# Walking through a minibinder interface on RlmN

A tyrosine sits at the heart of this site, on an exposed β-strand beside a leucine-rich helix. The target is the 23S rRNA (adenine(2503)-C(2))-methyltransferase RlmN from a Phycisphaerales bacterium, and the binder is a 94-residue miniprotein. All structures here are modeled, so every effect on binding is a prediction rather than a measurement.

Target sequence: MYYFDHTGRELTLEYILLGGVNDQSQHARELVKLVRRLRANVNLIRYNQVSGLPFARPSDEAVRQFQNVLREAGVNVHIRASRGRDIAAACGQLRHEHQG

Starting binder: QSIVEEVKEILKDFFEEYGYELYEEEYEDEPYLEIYETEDEIKFVVESKPNVRYVVDKDGNLVRVEPSPSGRARSPSGRPLLILIIITVPKNQQ

In silico complex, binder last:
């Protein structure tokens, strides 16, 4: 009935939830548009507070609502667990830092 | 077209809907795309800079987030945007 639509490639999209910045349902709806075009699985990573930055950890309610919007749109989504002082390593992103 | 080119086009089209041009190098406060390739995967890192910069290690993992040197964010649209997205494409494991 359904055909194999490509070579089995699975894309993963990691999204860092920043409290009050990008963690609302409207942002989830926009993410759905991108995710559907990519056919990606989604990992949601909860931002952990860093001293001196204007960002906050998103509330549990915001995270659940964000996840629910993705799930209701048929997106395979998971929330990644984090631990206290290990959060920067567990959230895991690379940025080219050194410019010589 | 390759998967790399397809992902680039999807990302470019997506950000253009918000009035952004997606640059492939850091340019002021505009969103930009970095591509990292290892033996096993290709990572697309897209950043939009609302008063911060993202610091990552050599493997694509976020180390920390720090204040932007500009001190005041200016978004062309003034609207919330998807700020940090990492897309991982596995290589030839099939």
């Amino acid at each position: 009935m359904y055909y194999f639509d490509h070579t089995g490639r699975e894309l993963t999209l990691e999204y860092i939830l920043l409290g009050g910045v990008n963690d609302q349902s409207q942002h989830a709806r926009e993410l759905v548009k991108l995710v559907r075009r990519l056919r990606a699985n989604v990992n949601l990573i909860r931002y952990n507070q860093v001293s001196g930055l204007p960002f906050a950890r998103p509330s549990d309610e915001a995270v659940r609502q964000f996840q629910n919007v993705l799930r209701e749109a048929g997106v395979n989504v998971h929330i990644r667990a984090s631990r206290g002082r290990d959060i920067a390593a567990a959230c895991g992103q690379l940025r080219h830092e050194h410019q010589g | 077209q390759s998967i790399v080119e397809e992902v680039k086009e999807i990302l470019k089209d997506f950000f253009e809907e918000y009035g952004y041009e997606l640059y492939e190098e850091e340019y002021e406060d505009e969103p930009y795309l970095e591509i990292y390739e290892t033996e096993d995967e290709i990572k697309f890192v897209v950043e939009s800079k609302p008063n911060v910069r993202y610091v990552v290690d050599k493997d694509g993992n976020l180390v920390r987030v720090e204040p932007s040197p500009s001190g005041r964010a200016r978004s062309p649209s003034g609207r919330p945007l998807l700020i940090l997205i990492i897309i991982t494409v596995p290589k030839n494991q099939q």

That tyrosine is target Y15. The binder's fifth strand pairs with its strand, through backbone hydrogen bonds from binder I86 and T88 to target E14 and T12. The binder's first helix covers target E30, L34, R37 and L38.

Each variant is compared with the parent sequence, meaning the best design so far. Target residues are always labeled as such, and all others belong to the binder.

## The pairing strand and the loop before it

My read on Y18F+L82A+I87L+Q94E is a loss in predicted affinity. Without its hydroxyl, helix residue F18 still rests against target E30 but cannot hydrogen-bond to it. In the loop, A82 gives up leucine's packing against target Y15 and L31. Strand residue L87 keeps target L13 and L38 and adds target L11, while the terminal E94 loses only a faint contact. The binder also shifts. The missing hydrogen bond and smaller loop side chain are plausible causes, though neither is isolated.

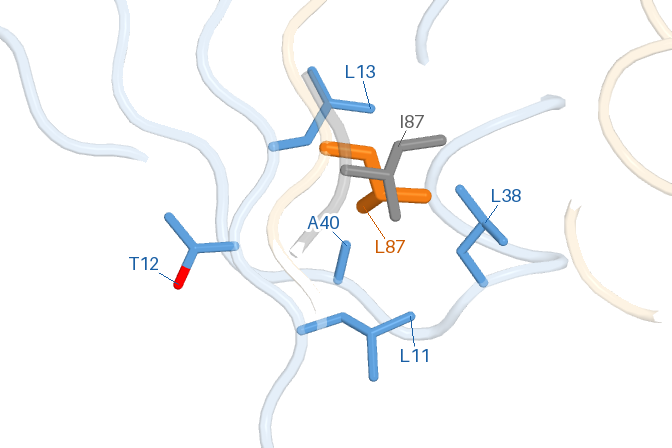
I87L near target L11, L13 and L38, with the old side chain in gray, the new one in orange and target residues in blue. The close-ups each come from a single predicted structure, whose polar contacts are dashed; the description keeps to bonds found in a majority of the models.

According to the prediction, the I83F variant binds about as well as the parent sequence. This loop residue stays against target L18 and trades target V21 for target N22. As the binder shifts, Y54 and L84 gain contacts while P80 leaves target H27. The changes may cancel out, and the starting design remains the parent sequence.

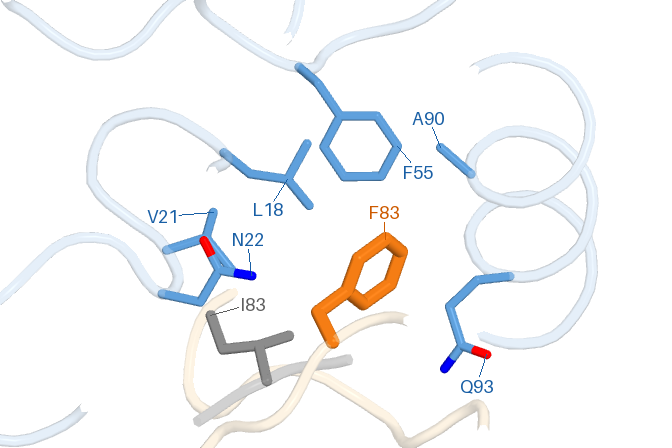
I83F with target L18, V21, N22 and F55.

## The helix and the third strand

I flag I3Q+I10Y+D57F+G60I as much looser in the prediction. In the parent sequence, helix residue I3 meets target R9, and I10 lies against target R37 and L38. D57 in the third strand has no lasting contact, and loop residue G60 only grazes target G92. The variant cannot be placed reliably on the target, so there are no new contacts to interpret. Disturbed helix packing or a strained fold could be responsible.

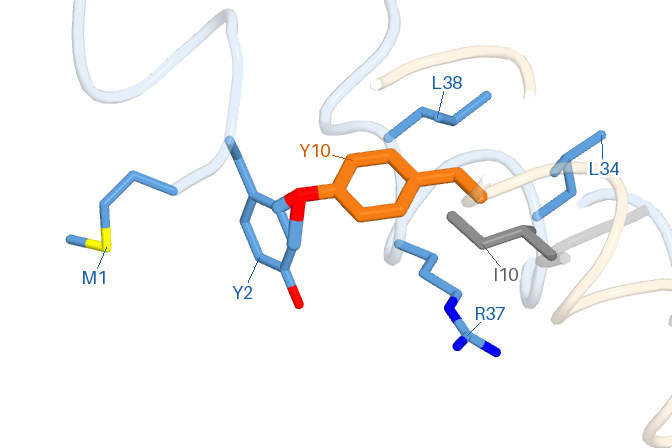
I10Y with target L34, R37 and L38.

In summary, V56L is a neutral change in predicted binding. This third-strand valine has no stable partner on the target, and the longer leucine just brushes target C91. The binder shifts, bringing I3 and E6 against target Y3 but separating L82 from target L31 and P90 from target R9. The swap is not kept.

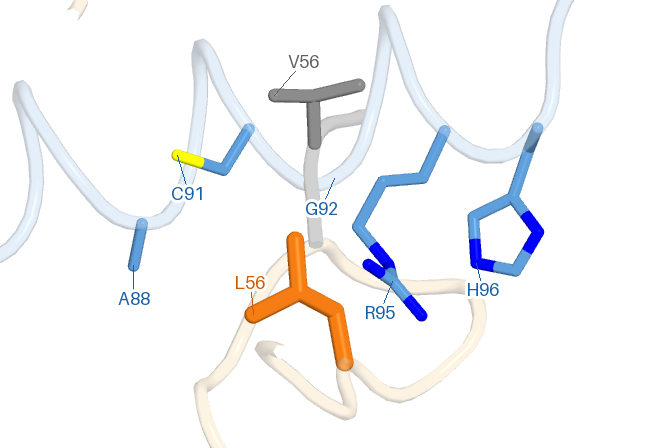
V56L near target C91, G92 and R95, with the old binder superimposed on the new pose.

## The loops and sheet around the target tyrosine

Under E30N+K49L+L82P+I83F, predicted affinity goes up. F83 now nestles among target Y15, E30, L31 and L34, a largely hydrophobic patch between strand and helix that should suit an aromatic ring. P82 has backbone hydrogen bonds to target Y15 and N22 and lies against target N22 and H27. In other loops, L49 reaches target V21, where lysine had no lasting contact, and N30 stays out of the interface.

Recall that I83F alone is neutral and puts the ring elsewhere. Proline may shape the loop so that phenylalanine reaches this patch, but no single swap can take the credit. All four carry forward as the new parent sequence.

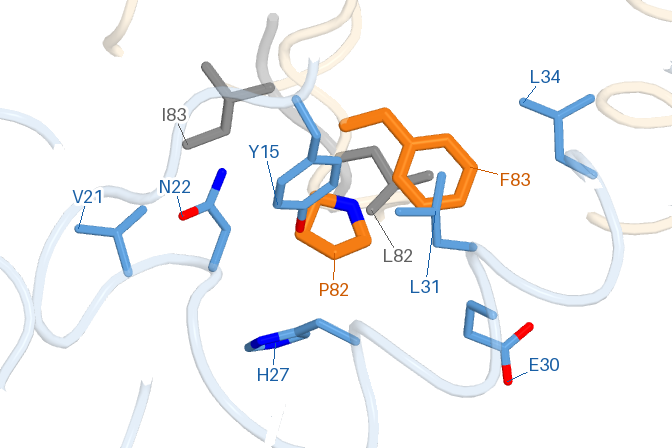
I83F and L82P with target Y15, N22, H27, E30, L31 and L34.

My read on V52I is no real difference in predicted affinity. In the third strand, valine touches target L18 and F55, whereas isoleucine retains only the latter. L49 also leaves target V21, which suggests that these contacts are not individually decisive. Valine stays.

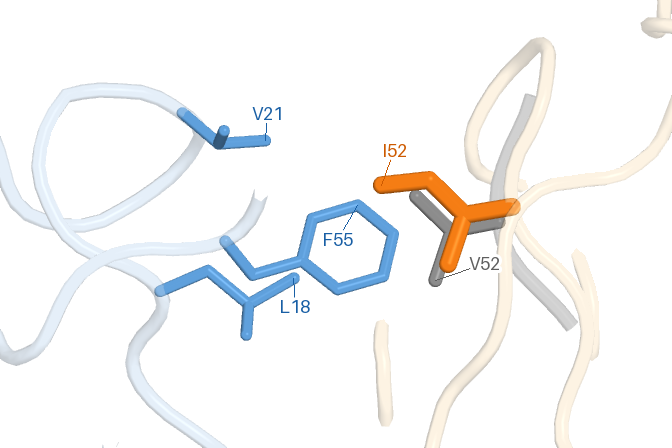
V52I with target L18, V21 and F55.

## Where the helix and pairing strand meet the target

According to the prediction, V7I+E37M+L84M+P90V binds far worse than the parent sequence. L84 does two jobs in the pairing strand: its backbone hydrogen-bonds with target I16, and its side chain covers target I16 and L18. M84 does neither. At the strand's other end, V90 loses proline's packing against target R9 and E10. Helix residue I7 adds target L11, and first-strand M37 has no target partner. Loosening at both ends of the strand is a reasonable inference.

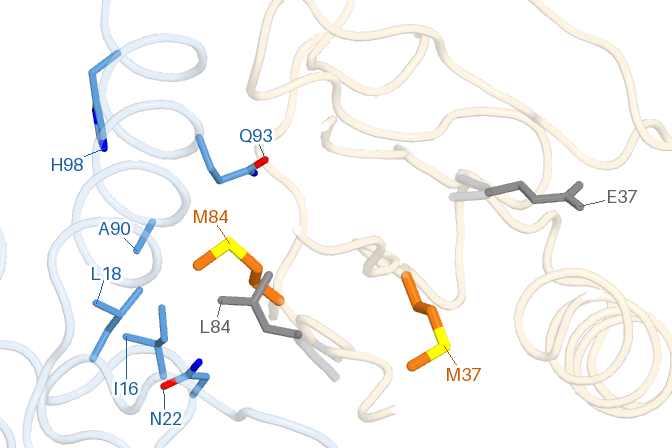
L84M and E37M with target I16, L18, N22, A90, Q93 and H98.

I flag E6W+V56Y+K58D+I87S as predicted to be much looser. I87 sits against target L13 and L38, bridging the target's strand and helix. Small, polar serine loses that packing and instead has a backbone hydrogen bond with target T12. In the helix, W6 exchanges glutamate's contact with target F4 for target Y3, L11 and L38, while Y56 and D58 do not engage. The binder adopts a different pose, perhaps because serine leaves a gap, tryptophan needs room, or both.

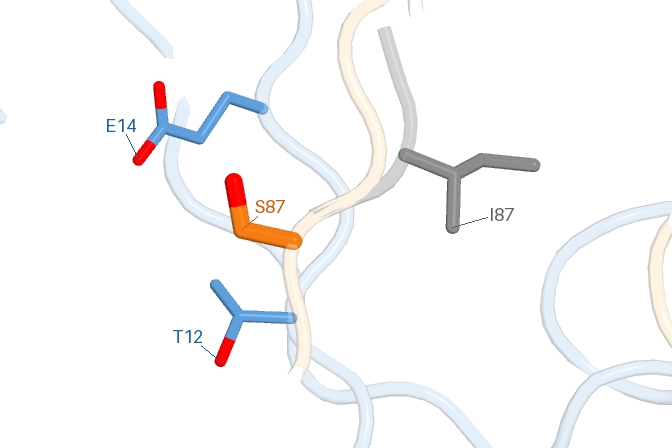
I87S with target T12 and E14, with the old binder superimposed on the new pose.

The summary for V7F+I10T+E37T+V63P is a large predicted setback. In the helix, F7 leaves target F4 for target Y3, L11 and L38, and T10 abandons target R37 and L38 for target Y3. F14 loses target R37 as well. Neither T37 nor P63 holds a target contact, but proline removes a backbone hydrogen-bond donor from the fourth strand. Either a displaced helix or a weakened sheet could explain the result.

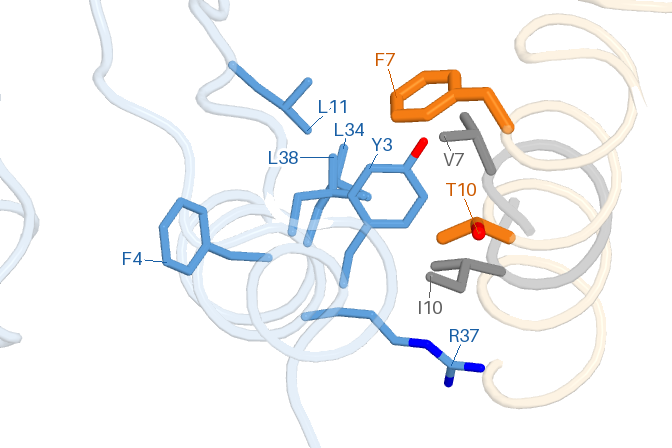
I10T and V7F with target Y3, F4, L11, R37 and L38.

## The face of the binder's sheet

Under Y54V, modeled affinity goes up. Both side chains touch target I16 from the third strand. Nearby, V65 gains target I16, and loop residue L81 gains target E30, although I3 loses target F4 and P82 loses its hydrogen bond to target Y15. The gain belongs to this lone swap, but the contacts do not settle why. Valine is compact and favors β-strands, so it may let the sheet sit more snugly. Y54V joins the parent sequence.

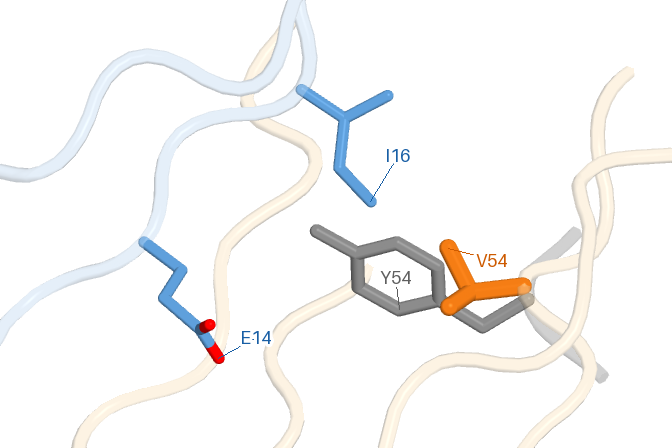
Y54V with target E14 and I16.

My read on E47D is no real change in computed binding. Neither acid holds a target contact from this second-strand position, and the charge is preserved. The parent sequence keeps glutamate.

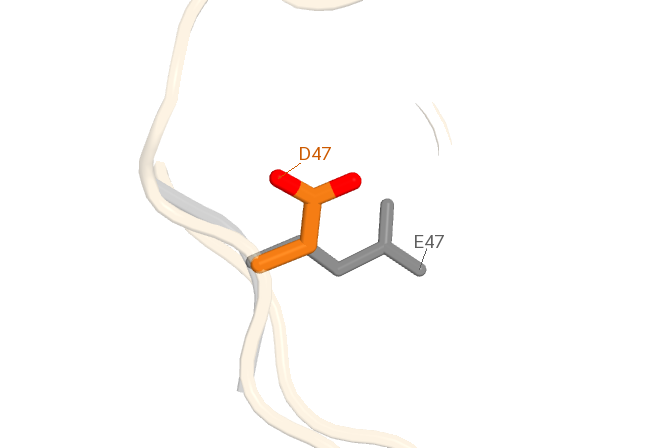
E47D, with the old binder superimposed on the new pose and no target residue near enough to draw.

## Both sides of the target strand

According to the prediction, V52F+L62K+I85Y+I86H binds far worse than the parent sequence. F52 moves from target L18 and F55 to target V21. In a loop, charged K62 loses leucine's contact with target I16, which V54 also leaves. The pairing strand looks less affected: Y85 keeps target L13 and Y15 while adding target L34 and a backbone hydrogen bond to target Q93, and H86 still pairs with target E14. Lost hydrophobic cover around target I16 may outweigh those additions.

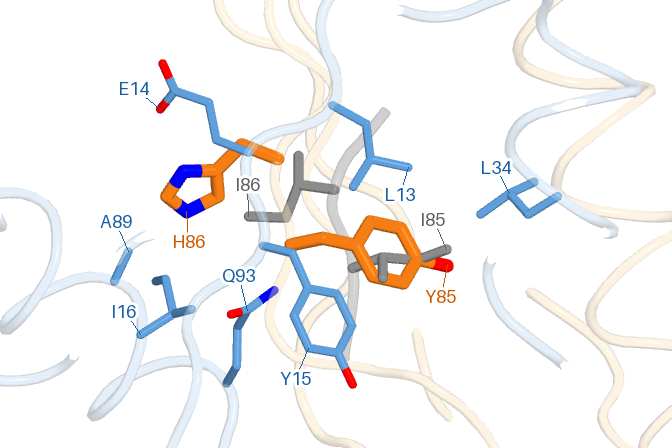
I85Y and I86H with target L13, E14, Y15, L34 and Q93.

I flag F14Y+V65E+E66R+P90A as much looser in the model. Fourth-strand V65 fits against target I16, L18, Y47 and F55, and glutamate loses them all, as one might expect of a charge facing a greasy surface. R66 loses a faint touch on target F55. Helix residue Y14 gains a hydrogen bond to the backbone of target E30 but leaves target R37. A90 trades packing against target R9 for a backbone hydrogen bond with target E10. V65E is my main suspect, though it is not tested alone.

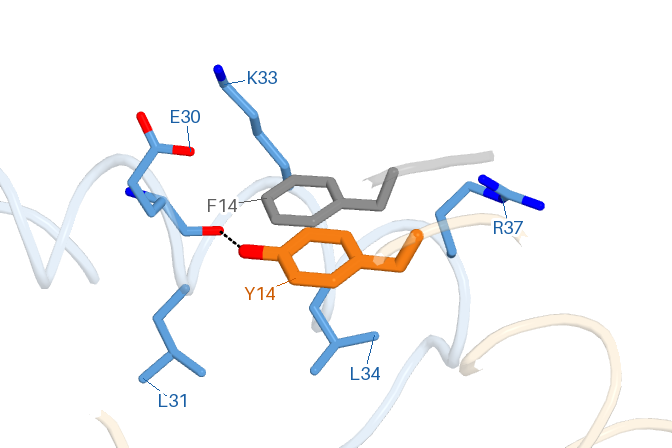
F14Y with target E30, K33, L34 and R37.

The summary for E17W+L84M+I87F+P90Q is a large setback in predicted binding. W17 removes the helix's salt bridge to target R37, although D13 forms one in its place. M84 again loses the backbone pairing with target I16 and the packing around it, and Q90 leaves target R9. F87 retains target L13 and L38 and adds target L34. Both variants containing L84M also replace P90, so the two effects cannot be separated.

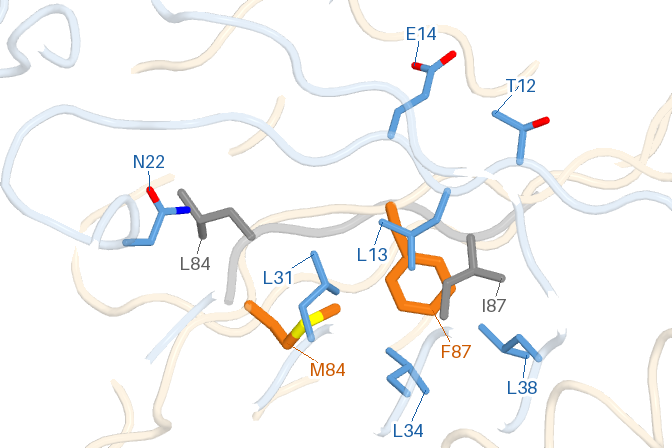
I87F and L84M with target L13, N22, L34 and L38.

Under V65I, predicted affinity holds steady. Isoleucine keeps target I16 and Y47 but releases target L18 and F55, and R79 comes near the likewise positive target K33. The position seems to tolerate a slightly larger hydrophobic side chain. The swap is not kept.

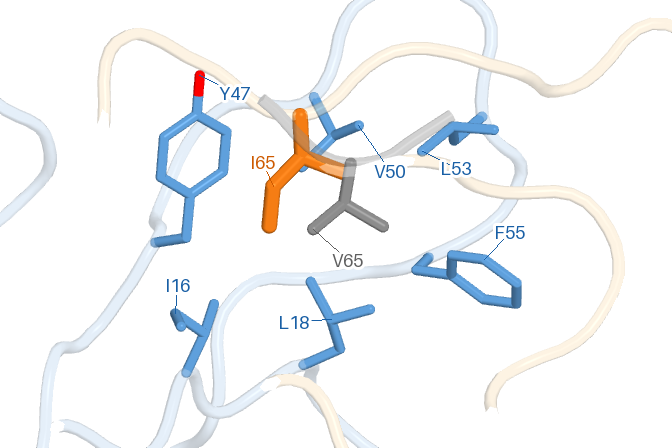
V65I with target I16, L18, Y47 and F55.

My read on F83M is no real difference in expected affinity. Methionine stays against target E30 and L31 but lacks the ring's contacts with target Y15 and L34, and V54 loses target I16. A flexible hydrophobic side chain apparently serves about as well as an aromatic one here. F83 stays.

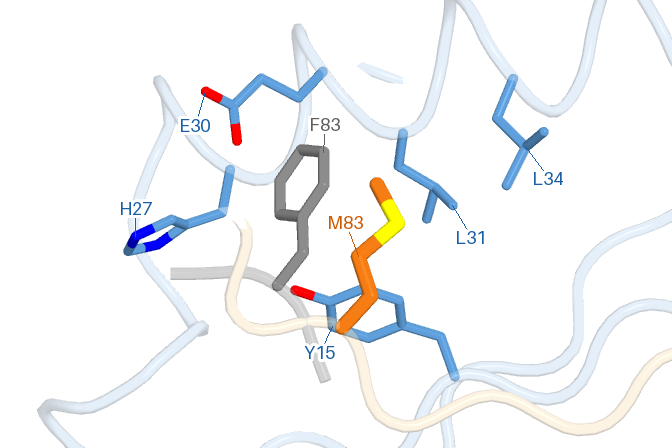
F83M with target Y15, E30, L31 and L34.

## The whole interface

The best design is the starting binder with E30N+K49L+Y54V+L82P+I83F. It is predicted to bind better than the start, and its interface is modeled with confidence.

Final binder: QSIVEEVKEILKDFFEEYGYELYEEEYEDNPYLEIYETEDEIKFVVESLPNVRVVVDKDGNLVRVEPSPSGRARSPSGRPLPFLIIITVPKNQQ

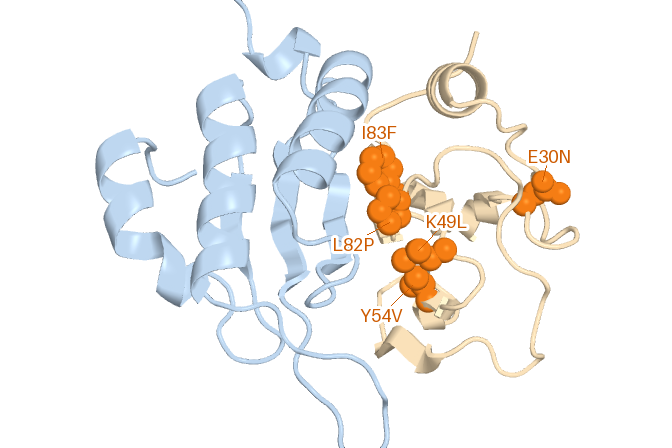
The final complex, with the target in pale blue, the binder in pale orange and side chains that differ from the start as orange spheres.

The predictions favor a binder that extends the target's sheet, with L84, I86 and T88 pairing through their backbones with target I16, E14 and T12. On one side of that strand, aliphatic residues at 52, 54, 62 and 65 cover the patch formed by target I16, L18, Y47 and F55. Valine is preferred to tyrosine at 54, and either valine or isoleucine serves at 65.

On the other side, the favored design places hydrophobic I10, F14 and I87 against the target helix, with P82 followed by phenylalanine or methionine in the loop. At the polar rim, E17 pairs with target R37 and Y18 hydrogen-bonds to target E30.

The warnings are less certain because they come from combined swaps. The predictions argue against charges at 62 or 65, a small polar residue at 87, replacing L84 and P90 together, and reshaping the helix face at 6, 7 and 10. New contacts from a bulky side chain are no assurance of tighter predicted binding when established packing is lost.